# Mutating an Antibody Fv Against a PhnB-like Domain-Containing Protein

The target is a PhnB-like domain-containing protein from Bacteria.

Target sequence: MAYDVPGAQSYDAGDKPVFVSVRGTDGDEITAYWKGLSQGATVVQDLAPAGWSPLYGMLKDRFGVTWVLDVTG

Starting antibody Fv, VH then VL: VH: QVQLQESGPGLVAPSQSLSITCTVSGFSLTSYHVNWVRQPPGKGLEWLGMITKSGTTSYNSALKSRLSISKDNSKSQVFLKMNSLHTDDTARYYCARQKHQAADYWGQGTTLTVSS VL: DIVLTQSPASLSASVGETVTITCRASGNIGYHLAWYQQKQGKSPQLLVYYALHLADGVPSRFSGSGSGTQYSLKINSLQPDDFGSYYCQHTESTPYTFGGGTKLEIK

The predicted pose of the binder on its target:
């Protein structure tokens, strides 16, 4: 799995599920990543405005990796 | 303070080309996308195109054969070029900064009149 | 290309009234909608981004709502400064098309 965006990424090895956080100031980039990642994924929280973020979403891909994407700034 | 200012020729004959310069200050063209929008007299807003912070461009589908957007990051300038002008291209032309996928700062606009 | 149908095209209202302007998209735009105000002879100004967030300095009597293909701008307790034209724009993917506009006039 390739990550070409700025932001914090974390990966818990061992007995925890894989979790990736992608954050950026470019809403076009975040939206494009969301569309690509959503293919074959289970959407946990749709990409949407939130009180604490301009735009935020969470999904679990077909490999069990949980992705959090948000627009910052 | 974020500012954008358009400058252009004002009056141009049909079939000629338009060149408008958007000069920006208070932000870097390497950090924000810039959009071009026009408004014919008494009519609504029409998106013309954009140039991304990385220099990629996108254009209005109906106008793309006549449009070219470029920029000079070091001079803080964005350029709009349009060929083969028609009287229908008479409008006020705006550049605008993009943040959170919305145009958060606009220039005053510059009026182009296409008249024989 | 996604088409935005804005309604009504024009609207008359009195100071103190509440009005709602709607914007319908021809496809799902997932909250990627902005609202702009344009006063006569002036540049557009951003009111709402991501459908629901007020831009800095915009009075709380403005609010955006909606999801999917249906979005609205509500203006509570109209003030004299609110009369002018209003436009929605989607930014889900290029081209970033505008709605046709709504002219809000004093009754």
């Amino acid at each position: 799995m390739a990550y070409d965006v700025p932001g914090a990424q974390s990966y818990d090895a061992g007995d925890k599920p894989v979790f990736v956080s992608v954050r950026g100031t470019d809403g076009d980039e975040i939206t494009a990543y969301w569309k690509g990642l959503s293919q074959g994924a289970t959407v946990v929280q749709d990409l949407a405005p939130a009180g604490w973020s301009p735009l935020y979403g969470m999904l679990k891909d077909r490999f069990g990796v949980t992705w959090v994407l948000d627009v910052t700034g | 303070q974020v500012q954008l200012q358009e400058s252009g020729p004002g009056l141009v004959a049909p079939s000629q080309s338009l060149s408008i310069t958007c000069t920006v200050s208070g932000f870097s063209l390497t950090s924000y996308h810039v959009n071009w929008v026009r408004q014919p007299p008494g009519k609504g807003l029409e998106w013309l195109g954009m140039i991304t912070k990385s220099g990629t461009t996108s254009y209005n589908s109906a106008l793309k054969s006549r449009l070219s957007i470029s920029k000079d990051n070091s001079k803080s300038q964005v350029f709009l070029k349009m060929n083969s002008l028609h009287t229908d291209d008479t409008a006020r032309y705006y550049c605008a900064r993009q943040k959170h996928q919305a145009a958060d700062y606009w220039g005053q606009g510059t009026t182009l009149t296409v008249s024989s | 290309d996604i088409v935005l149908t804005q309604s009504p095209a024009s609207l008359s209202a009195s100071v103190g009234e509440t009005v709602t302007i709607t914007c319908r998209a021809s496809g799902n735009i997932g909250y990627h909608l902005a609202w702009y105000q344009q006063k006569q002879g002036k540049s557009p100004q951003l009111l709402v981004y991501y459908a629901l967030h007020l831009a800095d300095g915009v009075p709380s009597r403005f609010s955006g709502s909606g999801s999917g293909t249906q979005y609205s701008l509500k203006i509570n307790s109209l003030q004299p400064d609110d009369f002018g034209s209003y436009y929605c724009q989607h930014t889900e993917s290029t081209p970033y098309t505008f709605g046709g506009g709504t002219k809000l006039e004093i009754k």

Every structure and every binding effect described here is computed; none has been measured. Residues are numbered sequentially along each chain.

## VL Leu52Thr

What does a smaller, more polar side chain do at VL position 52? In the starting design, Leu52 sits in CDR-L2 and rests against target Pro49, one nonpolar surface on another. Leu52Thr keeps a branched side chain but shortens it and adds a hydroxyl.

The variant is a poorer predicted binder than the starting design, which therefore remains the parent, the design that the next mutation is made in. Thr52 only grazes Pro49 in the model. The likely reason is that threonine offers less nonpolar surface to the proline than leucine does.

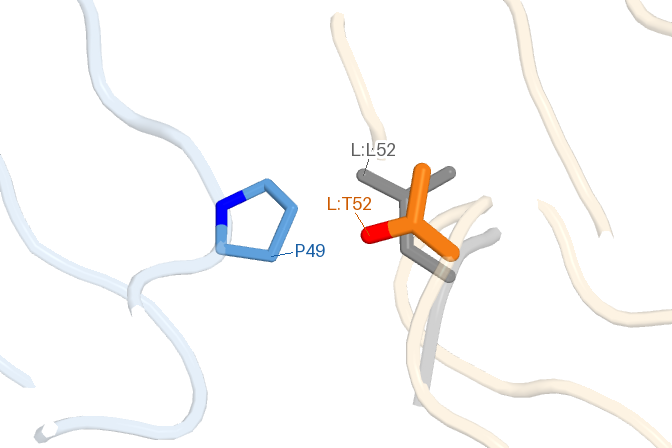
VL Leu52Thr beside target Pro49, with the old side chain in gray, the new one in orange and the target in blue. In every panel, a dashed line is a polar contact in that particular model; some don't hold up in repeat predictions, and the text doesn't count them.

## VL Tyr49Arg + Tyr50Glu

Can two neighbouring tyrosines give way to a pair of opposite charges? VL Tyr49, a framework residue, makes only slight contact with target Pro54. Next to it in CDR-L2, Tyr50 does more, lying against target Pro54 and Leu55. This variant puts a positive charge at 49 and a negative one at 50.

The modelled interface deteriorates sharply, and the parent stays unchanged. The prediction doesn't settle on a reliable placement for either new residue, so there are no new contacts to read. Charged groups probably suit the nonpolar surface of Pro54 and Leu55 less well than an aromatic ring, but the two mutations came together and their effects can't be separated.

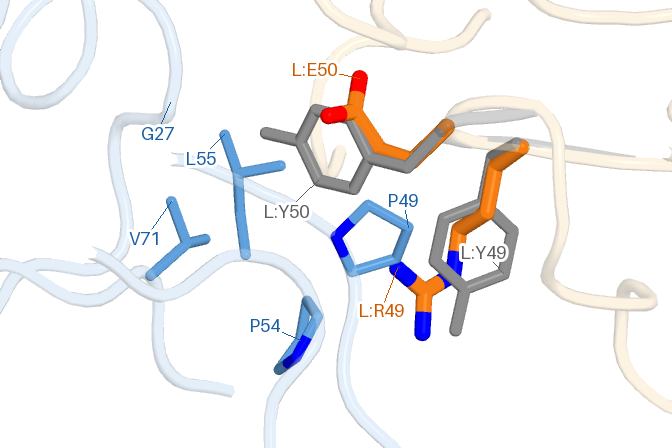
VL Tyr49Arg + Tyr50Glu laid onto the earlier design's pose, near target Gly27, Pro49, Pro54, Leu55 and Val71.

## VL Tyr31His + Tyr96Phe

How much do two other light-chain tyrosines matter? Tyr31, in CDR-L1, lies against target Ala48 and Pro49. Tyr96, in CDR-L3, hydrogen-bonds to target Asp28. Tyr31His swaps in a smaller, more polar ring, while Tyr96Phe keeps the ring and removes the hydroxyl.

Predicted affinity decreases by a large margin, so the parent is kept. Neither residue has a dependable modelled position in the variant. Phenylalanine's side chain can't hydrogen-bond to Asp28, which may be part of the problem, though the pairing leaves the share of each mutation unknown.

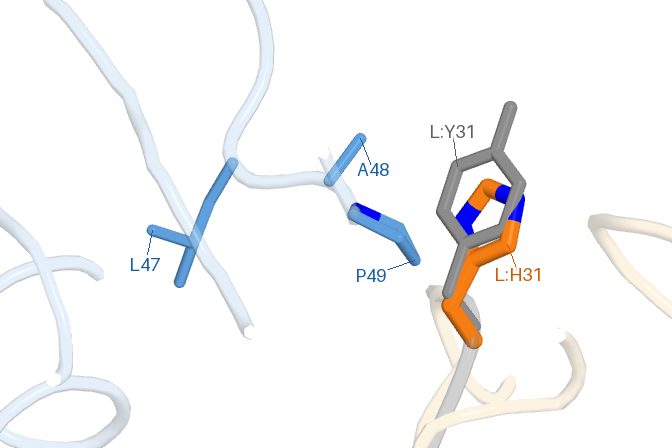
VL Tyr31His near target Leu47, Ala48 and Pro49.

## VL Tyr50Phe

What if Tyr50 keeps its ring and loses only its hydroxyl? The parent's VL Tyr50 lies against target Pro54 and Leu55, and phenylalanine is its closest nonpolar match.

This variant ranks far worse than the parent, which again goes forward. Yet Phe50 still covers Pro54 and Leu55 in the model and even reaches Val71. The listed contacts therefore don't explain the size of the drop. The hydroxyl is the only group removed, so it presumably matters in some way that they don't show.

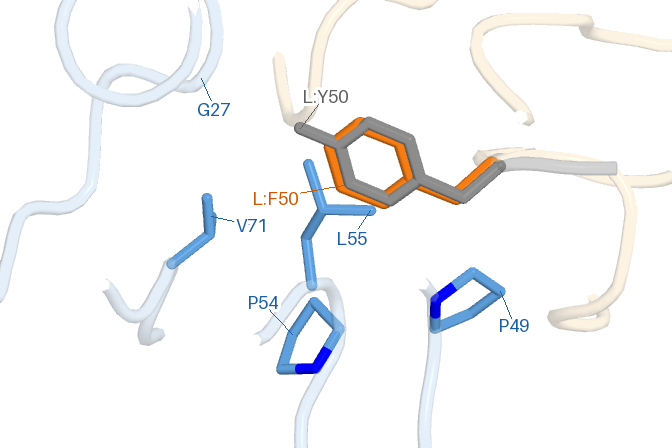
VL Tyr50Phe near target Gly27, Pro49, Pro54, Leu55 and Val71.

## VL Tyr96Lys

Could a positive charge serve at VL position 96? The parent's Tyr96 hydrogen-bonds to target Asp28, an acidic residue. Tyr96Lys trades the aromatic ring for a long, flexible chain ending in a charged amine.

In silico, the variant outperforms the parent and takes its place. Lys96 forms a salt bridge with Asp28 where the tyrosine had a hydrogen bond. Opposite charges attract, which plausibly accounts for the gain. It comes even though VH Lys53, in CDR-H2, no longer rests against target Asp26 in the model. From here on, the parent carries VL Lys96.

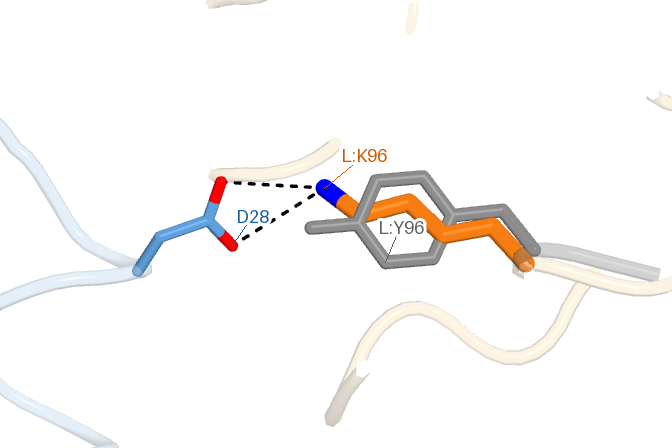
VL Tyr96Lys beside target Asp28.

## VL His53Val

Does VL position 53 need a polar side chain? His53, in CDR-L2, lies against target Pro49 and Pro54, and its side chain hydrogen-bonds to the backbone of target Ser53 and Pro54. Valine is nonpolar and smaller.

The variant is a poorer predicted binder, and the parent with Lys96 is retained. Val53 still meets Pro49, but the contact with Pro54 and both hydrogen bonds are gone. Valine's side chain has no polar group to replace those bonds, a likely reason for the lower ranking.

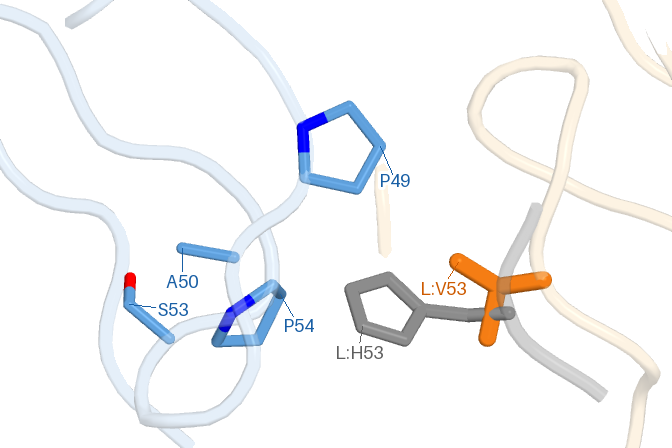
VL His53Val near target Pro49, Ala50, Ser53 and Pro54.

## VH Gln101Arg + VL Tyr50Met

What happens when both chains change at once? VH Gln101, in CDR-H3, is a busy residue: it lies against target Gly27 and Asp28, and hydrogen-bonds to Asp28, Thr31 and the backbone of Gly27. VL Tyr50 covers target Pro54 and Leu55. Arginine brings length and positive charge to the first site; methionine brings a flexible, nonpolar chain to the second.

The variant badly underperforms the parent in silico and is not carried forward. Neither new side chain is placed with any certainty. Arginine's charge might have been expected to suit Asp28, but its extra bulk may not fit where glutamine does. With two mutations, that remains a guess.

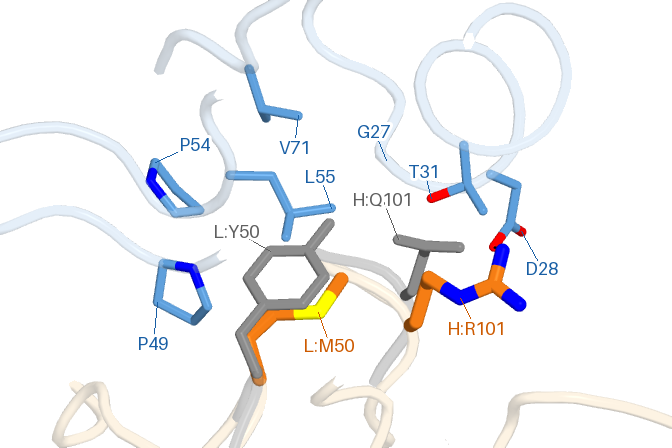
VH Gln101Arg + VL Tyr50Met near target Gly27, Asp28, Thr31, Pro49, Pro54, Leu55 and Val71.

## VL Tyr50Gly + Thr91Asn

Is the side chain at VL position 50 needed at all? Tyr50Gly removes it entirely from the surface formed by target Pro54 and Leu55. Alongside it, Thr91Asn alters a CDR-L3 residue that has only marginal contact with target Asp28.

Predicted affinity falls steeply, leaving the parent in place. The model gives no trustworthy position for either residue. Glycine has no side chain with which to cover Pro54 and Leu55, so the loss of Tyr50 is a reasonable suspect, although Thr91Asn can't be cleared.

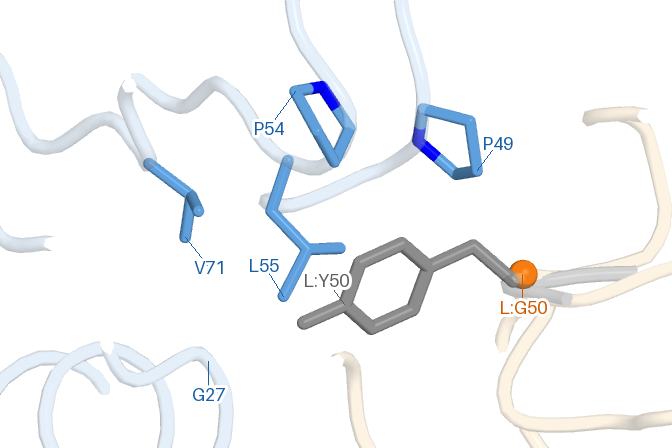
VL Tyr50Gly near target Gly27, Pro49, Pro54, Leu55 and Val71.

## VH His100Arg + VL Tyr50Phe

Does phenylalanine at VL position 50 fare differently when VH position 100 changes too? VH His100, in CDR-H3, lies against target Pro54, and its side chain hydrogen-bonds to the backbone of Gly73. Arginine is longer and positively charged. VL Tyr50 again starts out against Pro54 and Leu55.

The modelled interface is much worse than the parent's, and the parent stands. Arg100 nevertheless reproduces both of histidine's contacts, and Phe50 touches Pro54, Leu55 and Val71. Elsewhere, the backbone of VL Glu92 gains a hydrogen bond to target Lys35, while VL His32 loses one to Thr31. These changes don't explain so large a drop. It does echo the result of Tyr50Phe alone, which makes the missing hydroxyl a suspect here too.

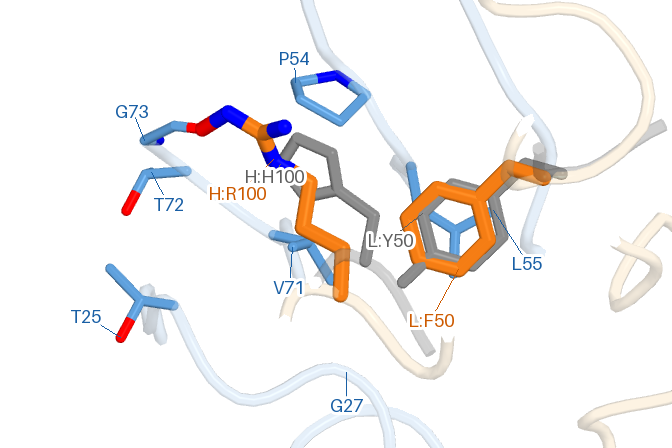
VH His100Arg + VL Tyr50Phe near target Thr25, Gly27, Pro54, Leu55, Val71, Thr72 and Gly73.

## VH His100Ala

What is left if VH His100 is cut back to a methyl group? The parent's histidine touches target Pro54 and hydrogen-bonds to the backbone of Gly73. Alanine is too short and too nonpolar to imitate it.

The variant ranks far below the parent, which is kept. Ala100 has no lasting contact with the target in the model. This is a single mutation, so the predicted loss can be assigned to it, most likely because both the contact with Pro54 and the polar link to Gly73 disappear.

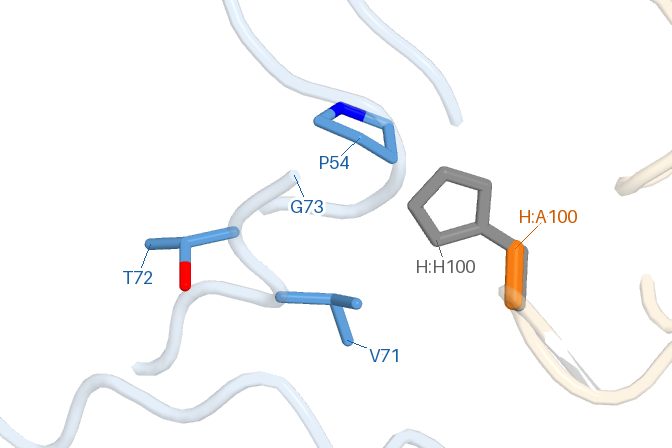
VH His100Ala near target Pro54, Val71, Thr72 and Gly73.

## VH Gln101Arg + VL Tyr49His

Does arginine at VH position 101 behave differently with another partner? Gln101 still holds its contacts and hydrogen bonds around target Gly27, Asp28 and Thr31. VL Tyr49, which only brushes Pro54, becomes histidine, a smaller and more polar ring.

Once more the variant is a far poorer predicted binder, and the parent doesn't change. Neither new residue can be located reliably. Gln101Arg has now accompanied two large predicted losses, which is consistent with a poor fit for the bulkier, charged side chain. It has never been tried alone, however.

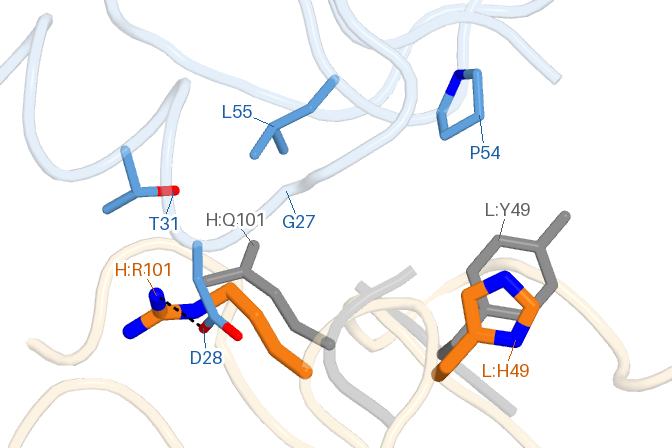
VH Gln101Arg + VL Tyr49His near target Gly27, Asp28, Thr31, Pro54 and Leu55.

## VH Lys99Phe

Can a residue with little contact be exchanged freely? VH Lys99, in CDR-H3, makes only a light touch on target Gly73. Lys99Phe replaces its charged chain with a bulky aromatic ring.

Predicted affinity drops heavily, and the parent remains as it was. Phe99 has no well-defined position in the model, so the contacts can't show why. One possibility is that a large nonpolar ring is poorly accommodated here.

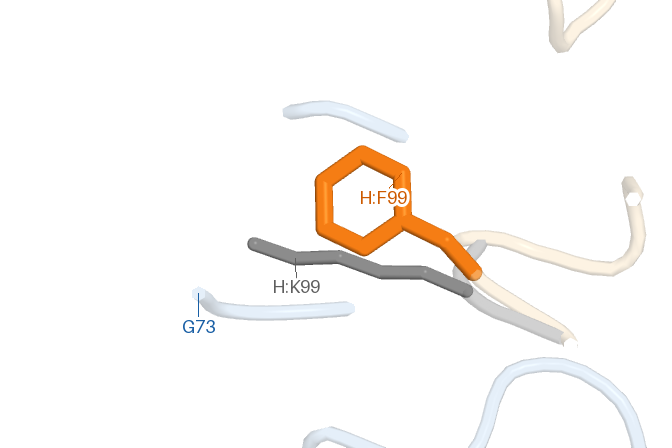
VH Lys99Phe laid onto the earlier design's pose, near target Gly73.

## VH His100Arg + VL Glu92Asp

What if arginine returns to VH position 100 while VL Tyr50 stays intact? His100 touches target Pro54 and bonds to the backbone of Gly73. The second mutation is in CDR-L3, where Glu92 lies against target Lys35 and forms a salt bridge with it. Aspartate keeps the negative charge on a shorter side chain.

The variant ranks better than the parent and replaces it. Arg100 preserves both of histidine's contacts. Asp92 keeps the salt bridge, and its backbone also hydrogen-bonds to Lys35. That extra bond may contribute to the predicted gain, but neither mutation can claim the credit alone. The parent now carries VH Arg100, VL Asp92 and VL Lys96.

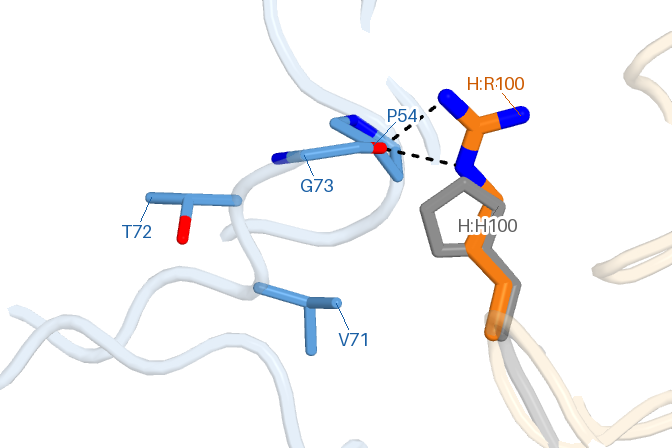
VH His100Arg near target Pro54, Val71, Thr72 and Gly73.

## VH Gln101Leu + VL Thr91Leu

Is packing alone enough at VH position 101? Leucine is close to glutamine in size but lacks its polar group, so this variant tests Gln101's place beside target Gly27, Asp28 and Thr31 in a new way. VL Thr91, at the edge of Asp28, becomes leucine as well.

The modelled interface deteriorates greatly, and the parent is retained. Leu101 still lies against Gly27 and Asp28, but all of Gln101's hydrogen bonds are lost; Leu91 touches Asp28 as lightly as threonine did. Elsewhere, VH Lys53 gains a salt bridge with target Asp26, VH Arg100 leaves Pro54, and VL His53 loses its bond to the backbone of Ser53. The missing polar group at 101 is a plausible cause, though not an isolated one.

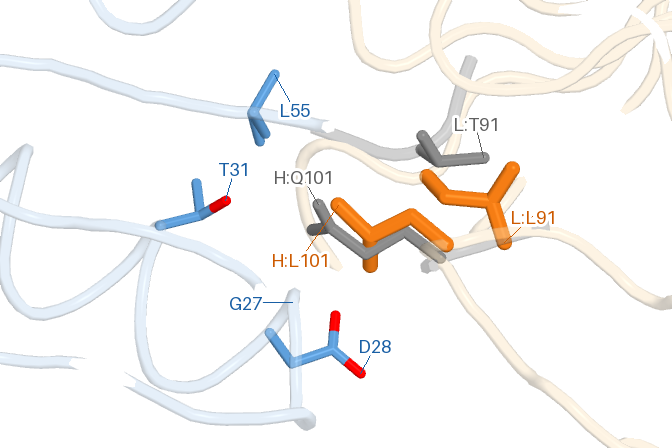
VH Gln101Leu + VL Thr91Leu near target Gly27, Asp28, Thr31 and Leu55.

## VL Leu52Phe

Will a larger nonpolar side chain do at VL position 52? Leu52 rests against target Pro49, and Leu52Phe offers the same proline an aromatic ring.

The two designs are nearly level in the predictions, so the parent is kept. Phe52 maintains the contact with Pro49. Both side chains are nonpolar, which probably explains why the exchange changes so little.

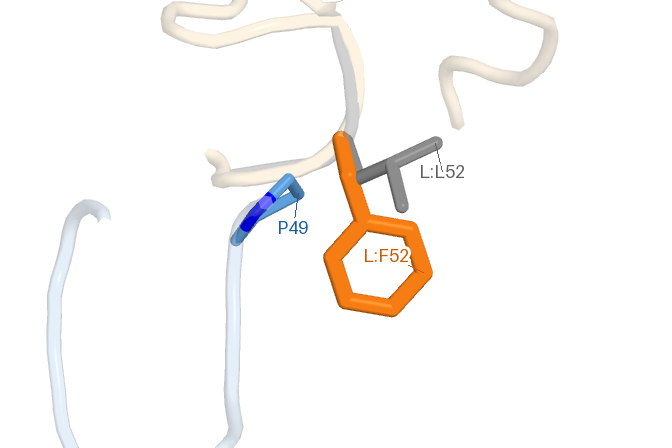
VL Leu52Phe beside target Pro49.

## VL His53Arg + Asp92Glu

Can VL position 53 take a longer, charged side chain while position 92 returns to glutamate? His53 touches target Pro49 and Pro54 and bonds to the backbone of Ser53 and Pro54. Asp92 holds target Lys35 through a salt bridge and a hydrogen bond from its own backbone.

This variant ranks worse, and the parent stays. Arg53 keeps Pro49 and bonds to the backbone of Ala50 and Ser53, but loses Pro54. Glu92 still lies against Lys35, without the salt bridge or the backbone bond. Losing that charge pairing probably hurts, though the share of each mutation is unknown.

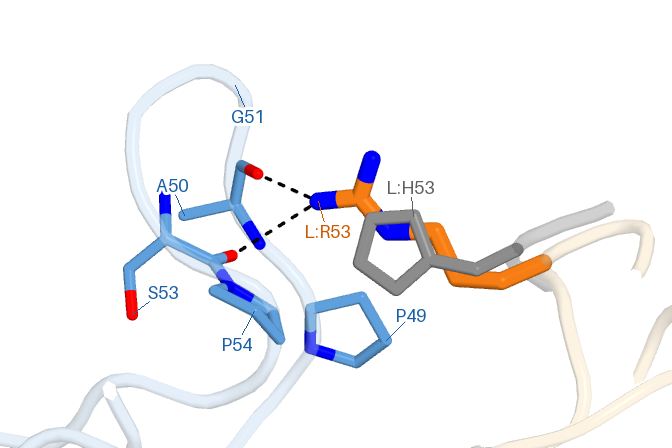
VL His53Arg near target Pro49, Ala50, Ser53 and Pro54.

## The final design: VH His100Arg + VL Glu92Asp + VL Tyr96Lys

The best-ranked design is the last parent, with three mutations relative to the start. It is a better predicted binder than the starting Fv.

Final design, VH then VL: VH: QVQLQESGPGLVAPSQSLSITCTVSGFSLTSYHVNWVRQPPGKGLEWLGMITKSGTTSYNSALKSRLSISKDNSKSQVFLKMNSLHTDDTARYYCARQKRQAADYWGQGTTLTVSS VL: DIVLTQSPASLSASVGETVTITCRASGNIGYHLAWYQQKQGKSPQLLVYYALHLADGVPSRFSGSGSGTQYSLKINSLQPDDFGSYYCQHTDSTPKTFGGGTKLEIK

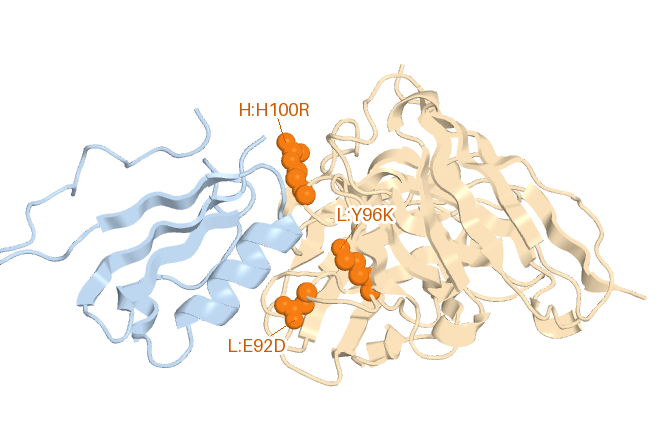
The whole final complex, with the target in pale blue, the binder in pale orange and the side chains that differ from the start as orange spheres.

## What this target wants from a binder

The predictions favor matching charge with charge. At VL position 96, lysine facing target Asp28 ranks above tyrosine. At VL position 92, an acid suits target Lys35; aspartate appears in the best design, but its advantage over glutamate was never isolated.

Around target Pro49, Pro54 and Leu55, they favor nonpolar contact with selected polar groups. VL position 52 wants a nonpolar side chain: leucine and phenylalanine rank alike, threonine lower. VL position 50 wants tyrosine, since even phenylalanine costs a great deal. VL position 53 favors histidine over valine, and arginine did no better in its one paired trial.

In CDR-H3, position 100 needs a side chain that can reach Pro54 and the backbone of Gly73. Histidine and arginine both do so; alanine does not. Glutamine looks best kept at 101, where arginine and leucine appeared only in variants that ranked far worse, always with a second mutation. Phenylalanine at 99 is best avoided.

VL Tyr31, Tyr49 and Thr91 were changed only in pairs, so keeping them is the cautious choice. VH His33, VH Gln98 and VL His32 also touch the target in the final model, at Asp26, Asp28 and Thr31 respectively, but were never varied.